# Substitutions in a minibinder against a Sphingomonas protein

The starting design is a 70-residue minibinder, modelled against a putative restriction endonuclease domain-containing protein from an unclassified Sphingomonas. All structures and outcomes here are computed rather than measured, and real binding may differ.

Target sequence: MNRPATLPSPESFKARFTASEFLRMAEVGAFEGMTVELVGGELERLNPPQTAHAGRQAMVVGQLWAIFASSEVRVMGEVGLELADDMILSCDAALLNGPVAAGRLARPEELRLVVEIAETTRLRDLGMKRIAYAMAGVPVYWVVDGPMAVTHVHAEPMRGDYRRVVTIPFGEPVPVPGSERTIVIA

Starting design: MIIYLIRILPEESLKEVIKEAKEEAEEMGGKNIKISGVEPENNAYIVVEFTPEDSKGRRKFVNKIREIIR

Backbone model:
């Protein structure tokens, strides 16, 4: 109804998009041939992943799938996440609490785990994305840090960040939320 | 080596959070526990470094992390 009081509009300004606007642009092919995220209303284009990223992603997804194959929990590889009205990210793997309707992005309340495989994107994964996932209430967030050969396990989202982070070297067991089993990342 | 970070909330006592972090590292089977790095900026936190010594220590580690990430 009422708009907040604002200063006079400038002649131009950087566009900021909503999640709905972003999705409509995607539907009509605006991002064909590109990987694009919506970050605080701004479009960000990502470089294609390289072989180290893809190989480790497959290893993580495969191990998670083996754990939950006969469960209601859904294991996904790359999937789009509608985290807020101005935030749409793509993650490298996810666990969802249960089945979801096809043809849409995952929402925060459906997510048990989000995984990012970091090779060249460490700063985004440990910075902006960490905050975005925590603000959305994603209960557990992994950054699989290839360059450092560790997995950063973030837990307890509160007050806009994760309260606890455990860094586990590759080769050591990584506990999986919702299971008594672990996976090993190398 | 496992590195464990705990962010200090505004209402929390630094001394109490350090005590909690040390107890949790011990519960995880940690040996040679080192506590370092508290920055007073916007995101004050404690860094705890430790190594599980054996398979019993690794089981304690897995069990404690499972509890935290439920």
């Amino acid at each position: 109804m009422n708009r907040p009081a604002t200063l006079p509009s400038p002649e131009s300004f950087k566009a900021r998009f909503t999640a709905s606007e972003f999705l409509r642009m995607a539907e009509v092919g605006a991002f064909e041939g590109m990987t694009v995220e919506l970050v605080g209303g701004e479009l960000e284009r990502l470089n294609p992943p390289q072989t180290a990223h893809a190989g480790r992603q497959a290893m993580v997804v495969g191990q998670l799938w083996a754990i939950f194959a006969s469960s209601e929990v859904r294991v996904m590889g790359e999937v789009g996440l509608e985290l807020a009205d101005d935030m749409i990210l793509s993650c490298d793997a996810a666990l969802l609490n249960g089945p979801v309707a096809a043809g849409r992005l995952a929402r925060p309340e459906e997510l048990r785990l989000v995984v990012e495989i970091a090779e060249t994107t460490r700063l985004r994964d440990l910075g902006m994305k960490r905050i975005a996932y925590a603000m959305a209430g994603v209960p557990v967030y992994w950054v699989v840090d290839g360059p450092m050969a560790v997995t950063h396990v973030h837990a307890e989202p509160m007050r806009g960040d994760y309260r606890r982070v455990v860094t586990i070297p590759f080769g050591e067991p990584v506990p999986v939320p919702g299971s008594e089993r672990t996976i090993v990342i190398a | 080596m496992i590195i464990y970070l705990i962010r200090i909330l505004p209402e929390e006592s630094l001394k109490e959070v350090i005590k909690e972090a040390k107890e949790e590292a011990e519960e995880m089977g940690g040996k040679n526990i080192k506590i370092s790095g508290v920055e007073p900026e916007n995101n004050a936190y404690i860094v705890v470094e430790f190594t599980p010594e054996d398979s019993k220590g690794r089981r304690k580690f897995v069990n404690k992390i499972r509890e935290i990430i439920r």

The binder's first strand pairs with a target strand, joining the backbones of I3, L5 and R7 to those of target T167, V165 and R163. Binder glutamates E11, E12, E20 and E24 form salt bridges with a cluster of target arginines, R159, R163 and R164. The binder's second helix lays F61, V62, I65 and I69 on a hydrophobic patch that includes target V140, V166, I168, P173 and P175.

Each variant is made from, and compared with, the parent sequence, meaning the best design so far. Throughout, residues numbered above 100 are the target's and the rest are the binder's.

1. P10M/I65W is expected to weaken the complex greatly. In the parent sequence, loop residue P10 only grazes target R159, while I65 on the second helix rests against V166 and P175. The variant has no reliable predicted placement. Tryptophan may be too bulky for that spot, though losing proline could also loosen the loop.

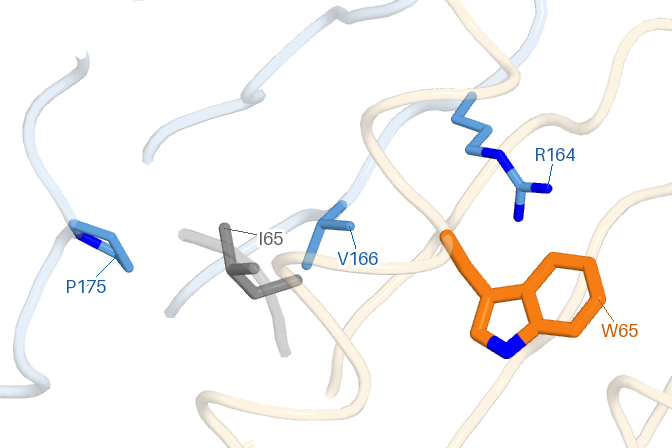
I65W overlaid on the parent pose near target R164, V166 and P175, with the old side chain gray, the new one orange and target residues blue. Only one of the repeated predictions is pictured each time, with dashes for its possible hydrogen bonds; a bond that most other predictions lack is treated as absent in the text.

2. The predicted grip of the R7H/E11A variant loosens sharply. R7 had hydrogen bonded to the backbone of target M158 and lain against D161 and R163, while loop residue E11 paired with R159. Histidine probably lacks arginine's reach, and alanine cannot form a salt bridge. No dependable complex emerges to show which loss matters more.

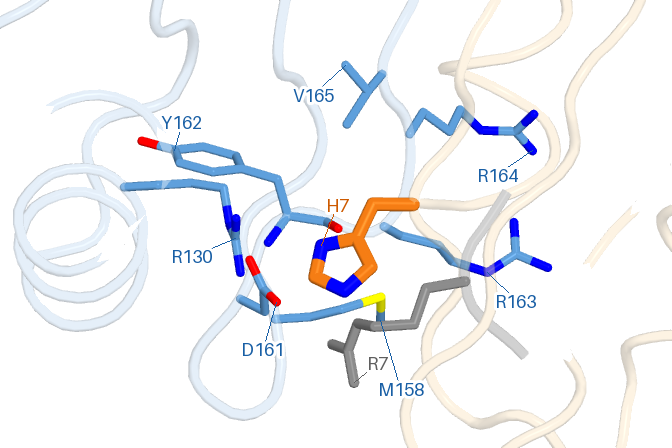
R7H overlaid on the parent pose, with target M158, D161, Y162 and R163.

3. L5A/R7L is likely a major setback for predicted binding. Both positions pair with the target strand through backbone atoms, yet the variant cannot be placed with confidence. Side chains can still matter in such a pairing: alanine favors strands less than leucine does, and leucine at position 7 cannot reproduce arginine's hydrogen bond to target M158.

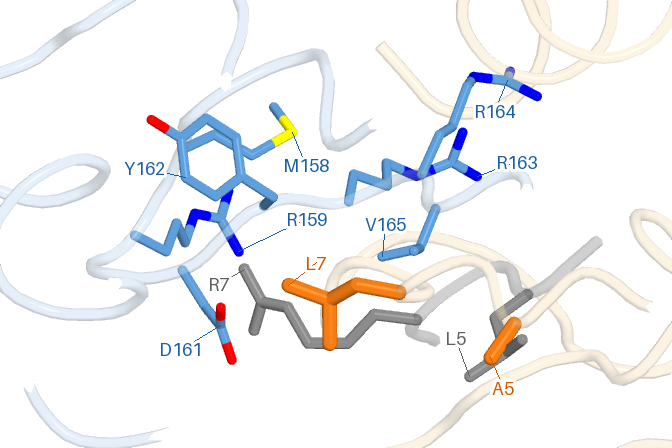
L5A/R7L superimposed on the parent pose beside target M158, R163 and V165.

4. E41N/V48A is expected to strengthen the complex. Neither position 41, in a loop, nor position 48, in the third strand, holds a steady target contact before or after. Elsewhere, R7 gains a hydrogen bond to the backbone of target Y162. The benefit may be indirect, as local contacts do not explain it. Both substitutions enter the parent sequence.

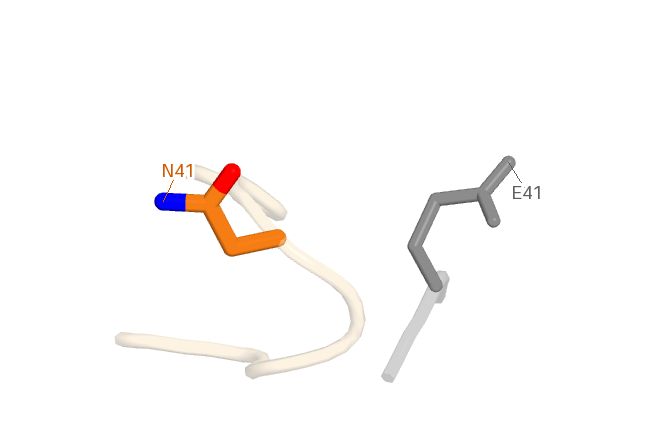
E41N, with the old binder laid onto the new pose and no target residue close enough to draw.

5. The modelled grip of the P10H/I65Y variant loosens greatly. The residues that brushed target R159 and covered V166 and P175 are replaced again, and again no trustworthy pose results. Two large aromatics at position 65 now suggest limited room there, but each came with the loss of P10, which remains a possible cause.

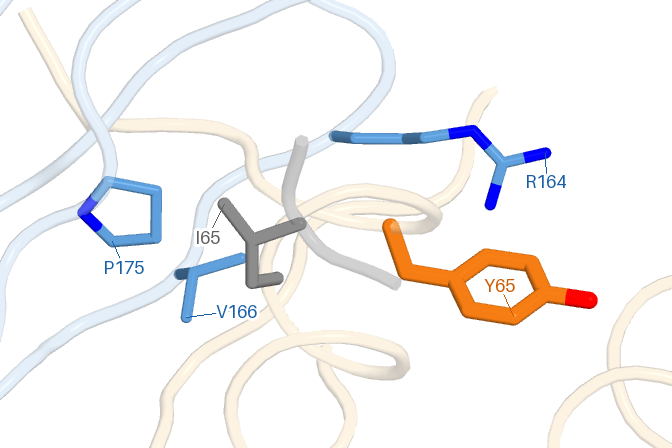
I65Y overlaid on the parent pose near target R164, V166 and P175.

6. E11V/V62S is predicted to be a large setback. Valine cannot keep E11's salt bridge to target R159, and serine offers little of the nonpolar surface that V62 pressed against P173 and T182. The variant's position on the target is uncertain, and either loss could be responsible.

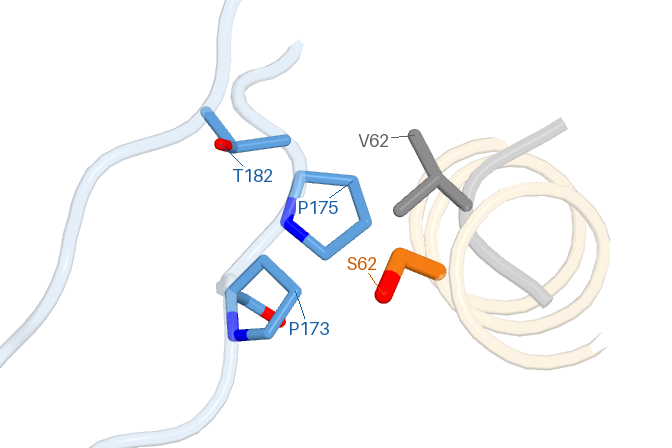
V62S superimposed on the parent pose beside target P173, P175 and T182.

7. V17I/E20K is expected to weaken the complex severely. On the parent's first helix, V17 lightly touches target R163, while E20 forms salt bridges with both R163 and R164. The variant finds no convincing placement. Repulsion between lysine and these arginines seems a likelier cause than the modest enlargement at position 17.

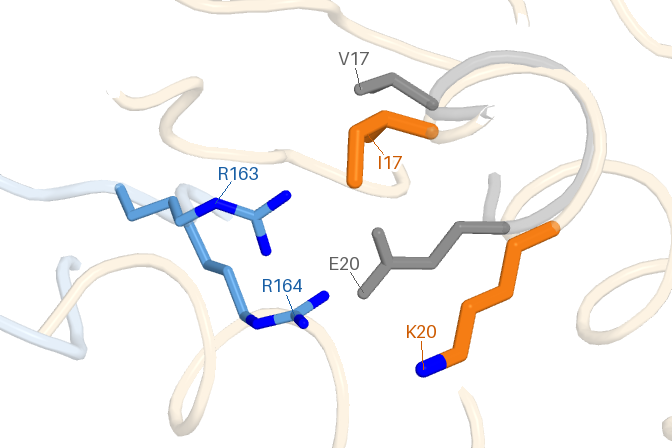
V17I/E20K overlaid on the parent pose with target R163 and R164.

8. The computed grip of the L5Q/I69T variant tightens. Q5 keeps the backbone pairing with target V165 and now also rests against that residue. At the end of the second helix, T69 retains V140 but gives up P175, V176 and P177. Meanwhile Y45 gains hydrogen bonds to target R130 and the Y162 backbone, and R7 trades its bond to Y162 for one to the R159 backbone. A small resettling of the binder may outweigh the lost packing. Both substitutions are carried forward.

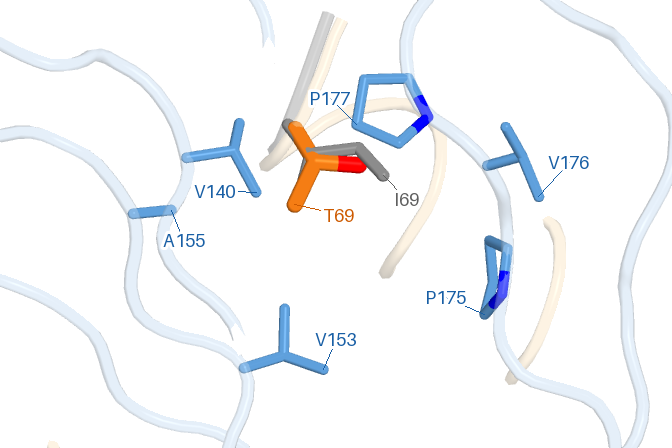
I69T with target V140, P175, V176 and P177.

9. Y4D/V62A is likely a major setback for modelled binding. On the first strand, Y4 had hydrogen bonded to target R164 and covered V166, whereas D4 offers only a salt bridge to R164. A62 loses P173 and T182 and merely skims P175. R7's bonds to the M158 and R159 backbones also disappear, as does E20's bridge to R163. A new charge pair apparently cannot repay these losses.

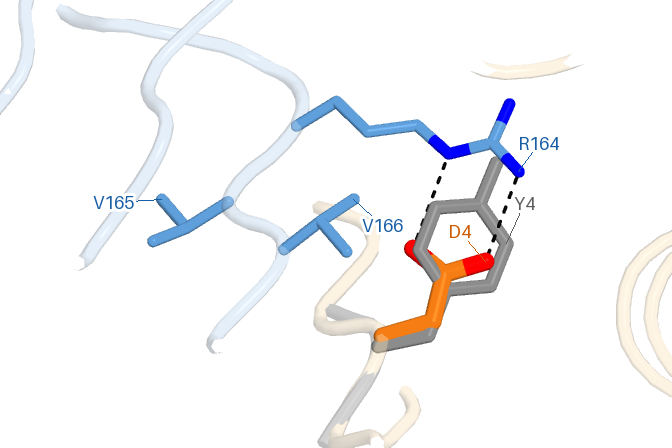
Y4D beside target R164, V165 and V166.

10. Y4F/F61L is expected to leave the complex about as strong as before. F4 loses the hydrogen bond to target R164, but its ring lies against R164 and V166. On the second helix, L61 gives up phenylalanine's contact with I168. This suggests that the ring at position 4 matters more than the hydroxyl, and that the I168 contact is dispensable here.

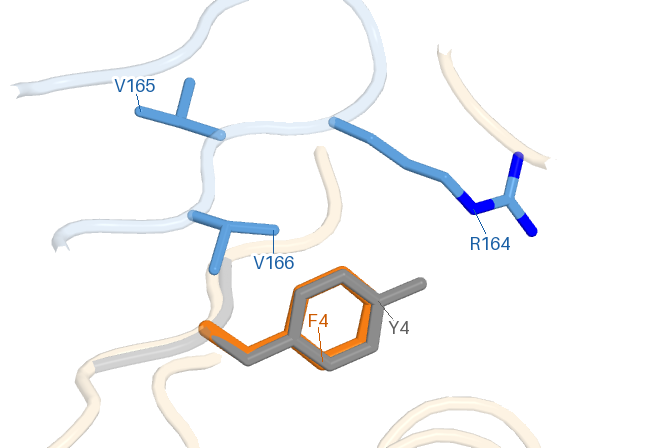
Y4F beside target R164, V165 and V166.

11. The predicted grip of the R7F/F61I variant loosens greatly. F7 preserves the strand pairing and leans on target R163 and V165, but cannot hydrogen bond to the M158 and R159 backbones. I61 leaves I168 and only grazes V166. Since losing the I168 contact was tolerated in the previous variant, the missing arginine is the stronger suspect.

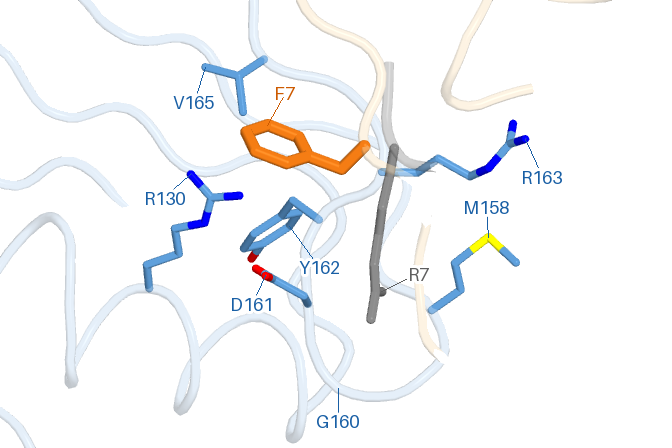
R7F among target M158, D161, Y162, R163 and V165.

12. P40R/R66H is likely a wash for predicted binding. Loop residue P40 made only glancing contact with target R130 and D161, and R40 brings a like charge close to R130. On the second helix, H66 replaces arginine's hydrogen bond to the E180 backbone with bonds to the S179 and R181 backbones, while touching P175 and E180. Gains and penalties may cancel, and the parent sequence stays.

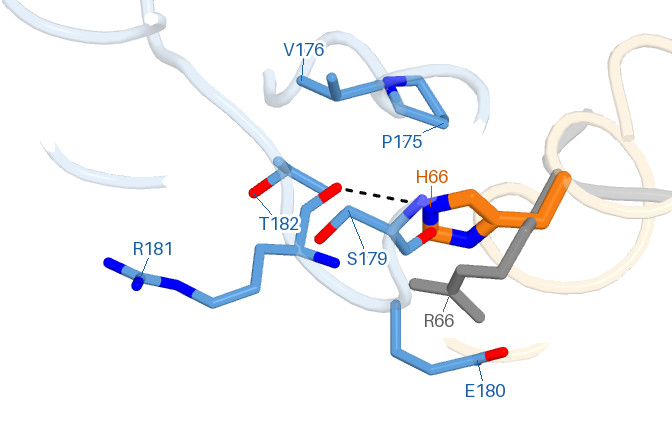
R66H with target P175, S179, E180 and R181.

13. E24R/N41D is expected to weaken the complex. E24 on the first helix had formed a salt bridge with target R164. In the current parent sequence, N41 also reaches the target, bonding to the L126 backbone and touching I131. Neither replacement holds a steady contact. Reversing a charge beside the arginine cluster is a plausible cost, though N41D may contribute.

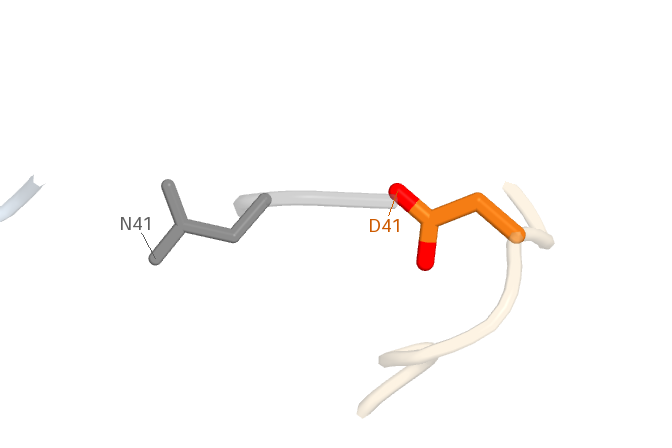
N41D, with the old binder laid onto the new pose and no target residue near enough to show.

14. The modelled grip of the R7V/E24L variant loosens drastically. Nonpolar side chains can supply neither R7's hydrogen bonds to the target M158 and R159 backbones nor E24's salt bridge to R164, and no reliable pose is found. Every replacement of R7 so far has fared much worse, although always alongside another substitution.

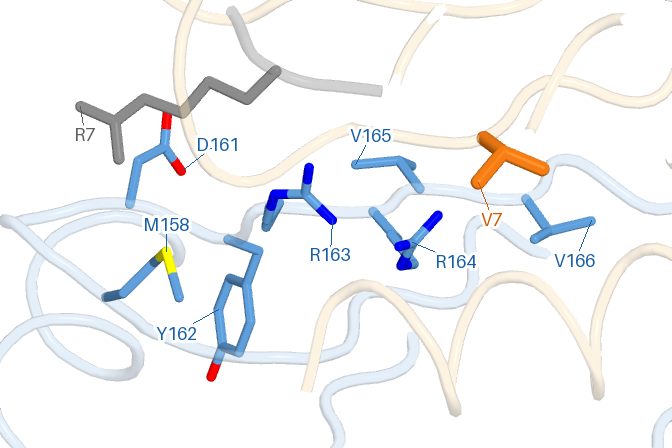
R7V overlaid on the parent pose near target M158, D161, Y162 and R163.

15. N43E/Y45F is predicted to be a setback. Loop residue N43 had hydrogen bonded to target D161, and Y45 on the third strand to R130, D161 and the Y162 backbone. Neither new residue stays in contact. Phenylalanine lacks the bonding hydroxyl, and glutamate may be repelled by D161, so either could account for the decline.

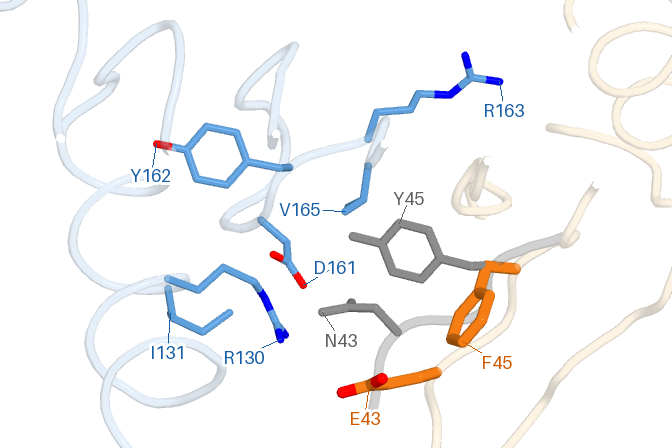
N43E/Y45F with target R130, I131, D161 and Y162.

16. E24D/N41E is expected to leave the strength of the complex essentially unchanged. D24 keeps the salt bridge to target R164. E41 loses L126 and I131, and Y45's hydrogen bonds vanish too. That tolerance points toward the charge reversal at position 24 as the problem in variant 13, and cautions against blaming variant 15 on Y45's lost bonds alone. Neither substitution is kept.

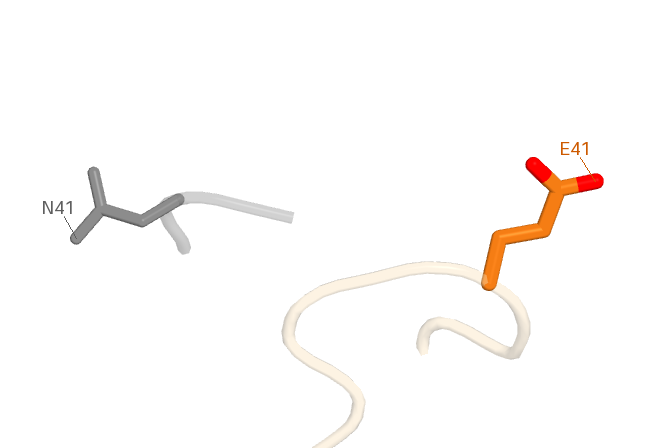
N41E, with the old binder laid onto the new pose and no target residue within drawing range.

17. The computed grip of the I3V/T69I variant loosens. V3 preserves the backbone bond to target T167, and I69 regains P175, V176 and P177. However, R7 and Y45 lose their bonds to the R159 and Y162 backbones, respectively. This partly reverses variant 8 and suggests that extra packing at the helix end costs polar contacts elsewhere, though I3V may share responsibility.

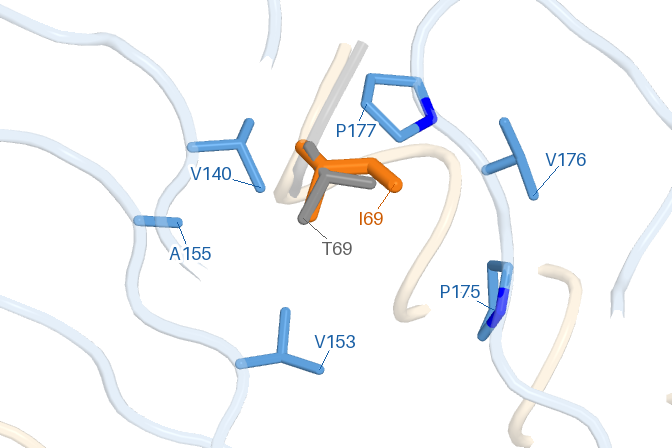
T69I with target V140, P175, V176 and P177.

18. I6L/N43H is likely an improvement in predicted binding. On the first strand, I6 scarcely reached target R163 and R164, whereas L6 settles against both. H43 keeps the hydrogen bond to D161 and also lies against it. Both seem to add close fit without sacrificing polar contacts, and their contributions cannot be separated. Both are retained.

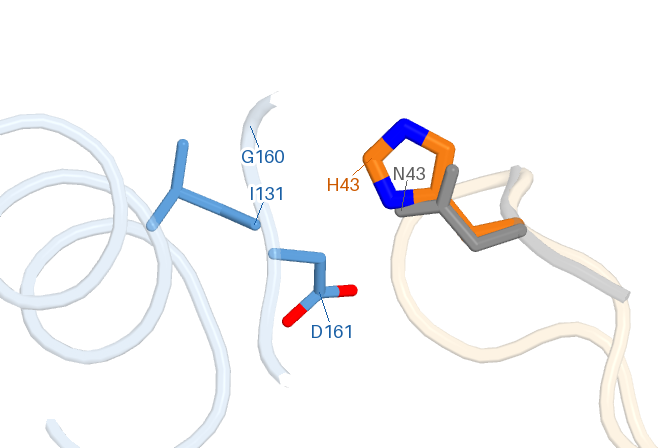
N43H beside target I131, G160 and D161.

The best design overall is variant 18, which carries L5Q/I6L/E41N/N43H/V48A/I69T relative to the start. It is predicted to bind far better than the starting design, with a confidently modelled interface.

Final design: MIIYQLRILPEESLKEVIKEAKEEAEEMGGKNIKISGVEPNNHAYIVAEFTPEDSKGRRKFVNKIREITR

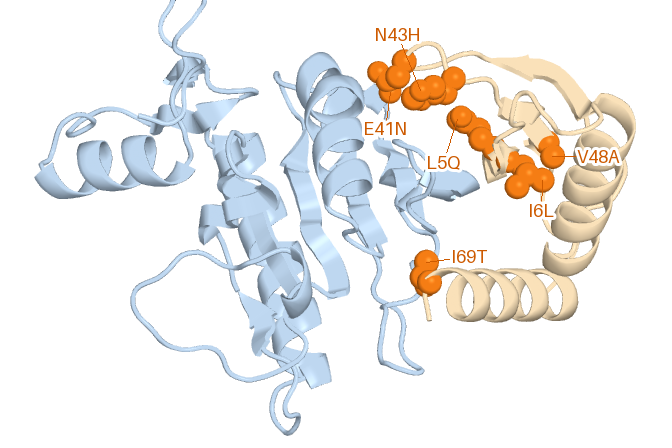
The whole final complex, with the target pale blue, the binder pale orange and the side chains that differ from the start as orange spheres.

For this target, the predictions favor a binder that pairs positions 3, 5 and 7 with the target strand from R163 to T167. Along that binder strand, they favor an aromatic ring at 4 and arginine at 7, which reaches the backbone of target M158 and R159. Glutamine at 5 and leucine at 6 add packing in the best design. Acidic residues at 11, 12, 20 and 24 complement the target's arginines, and aspartate appears acceptable at 24.

On the second helix, the predictions favor medium-sized hydrophobic residues, valine at 62 and isoleucine at 65, with the smaller threonine at 69. Near target D161, they favor a hydrogen bond donor such as histidine at 43. The contacts of N41, Y45 and F61 seem more negotiable.

They disfavor replacing R7, removing or reversing the negative charges facing the arginine cluster, shrinking position 62, placing large aromatics at 65, and putting an acid at 43. Because every substitution came with a partner, these preferences for single positions remain inferences.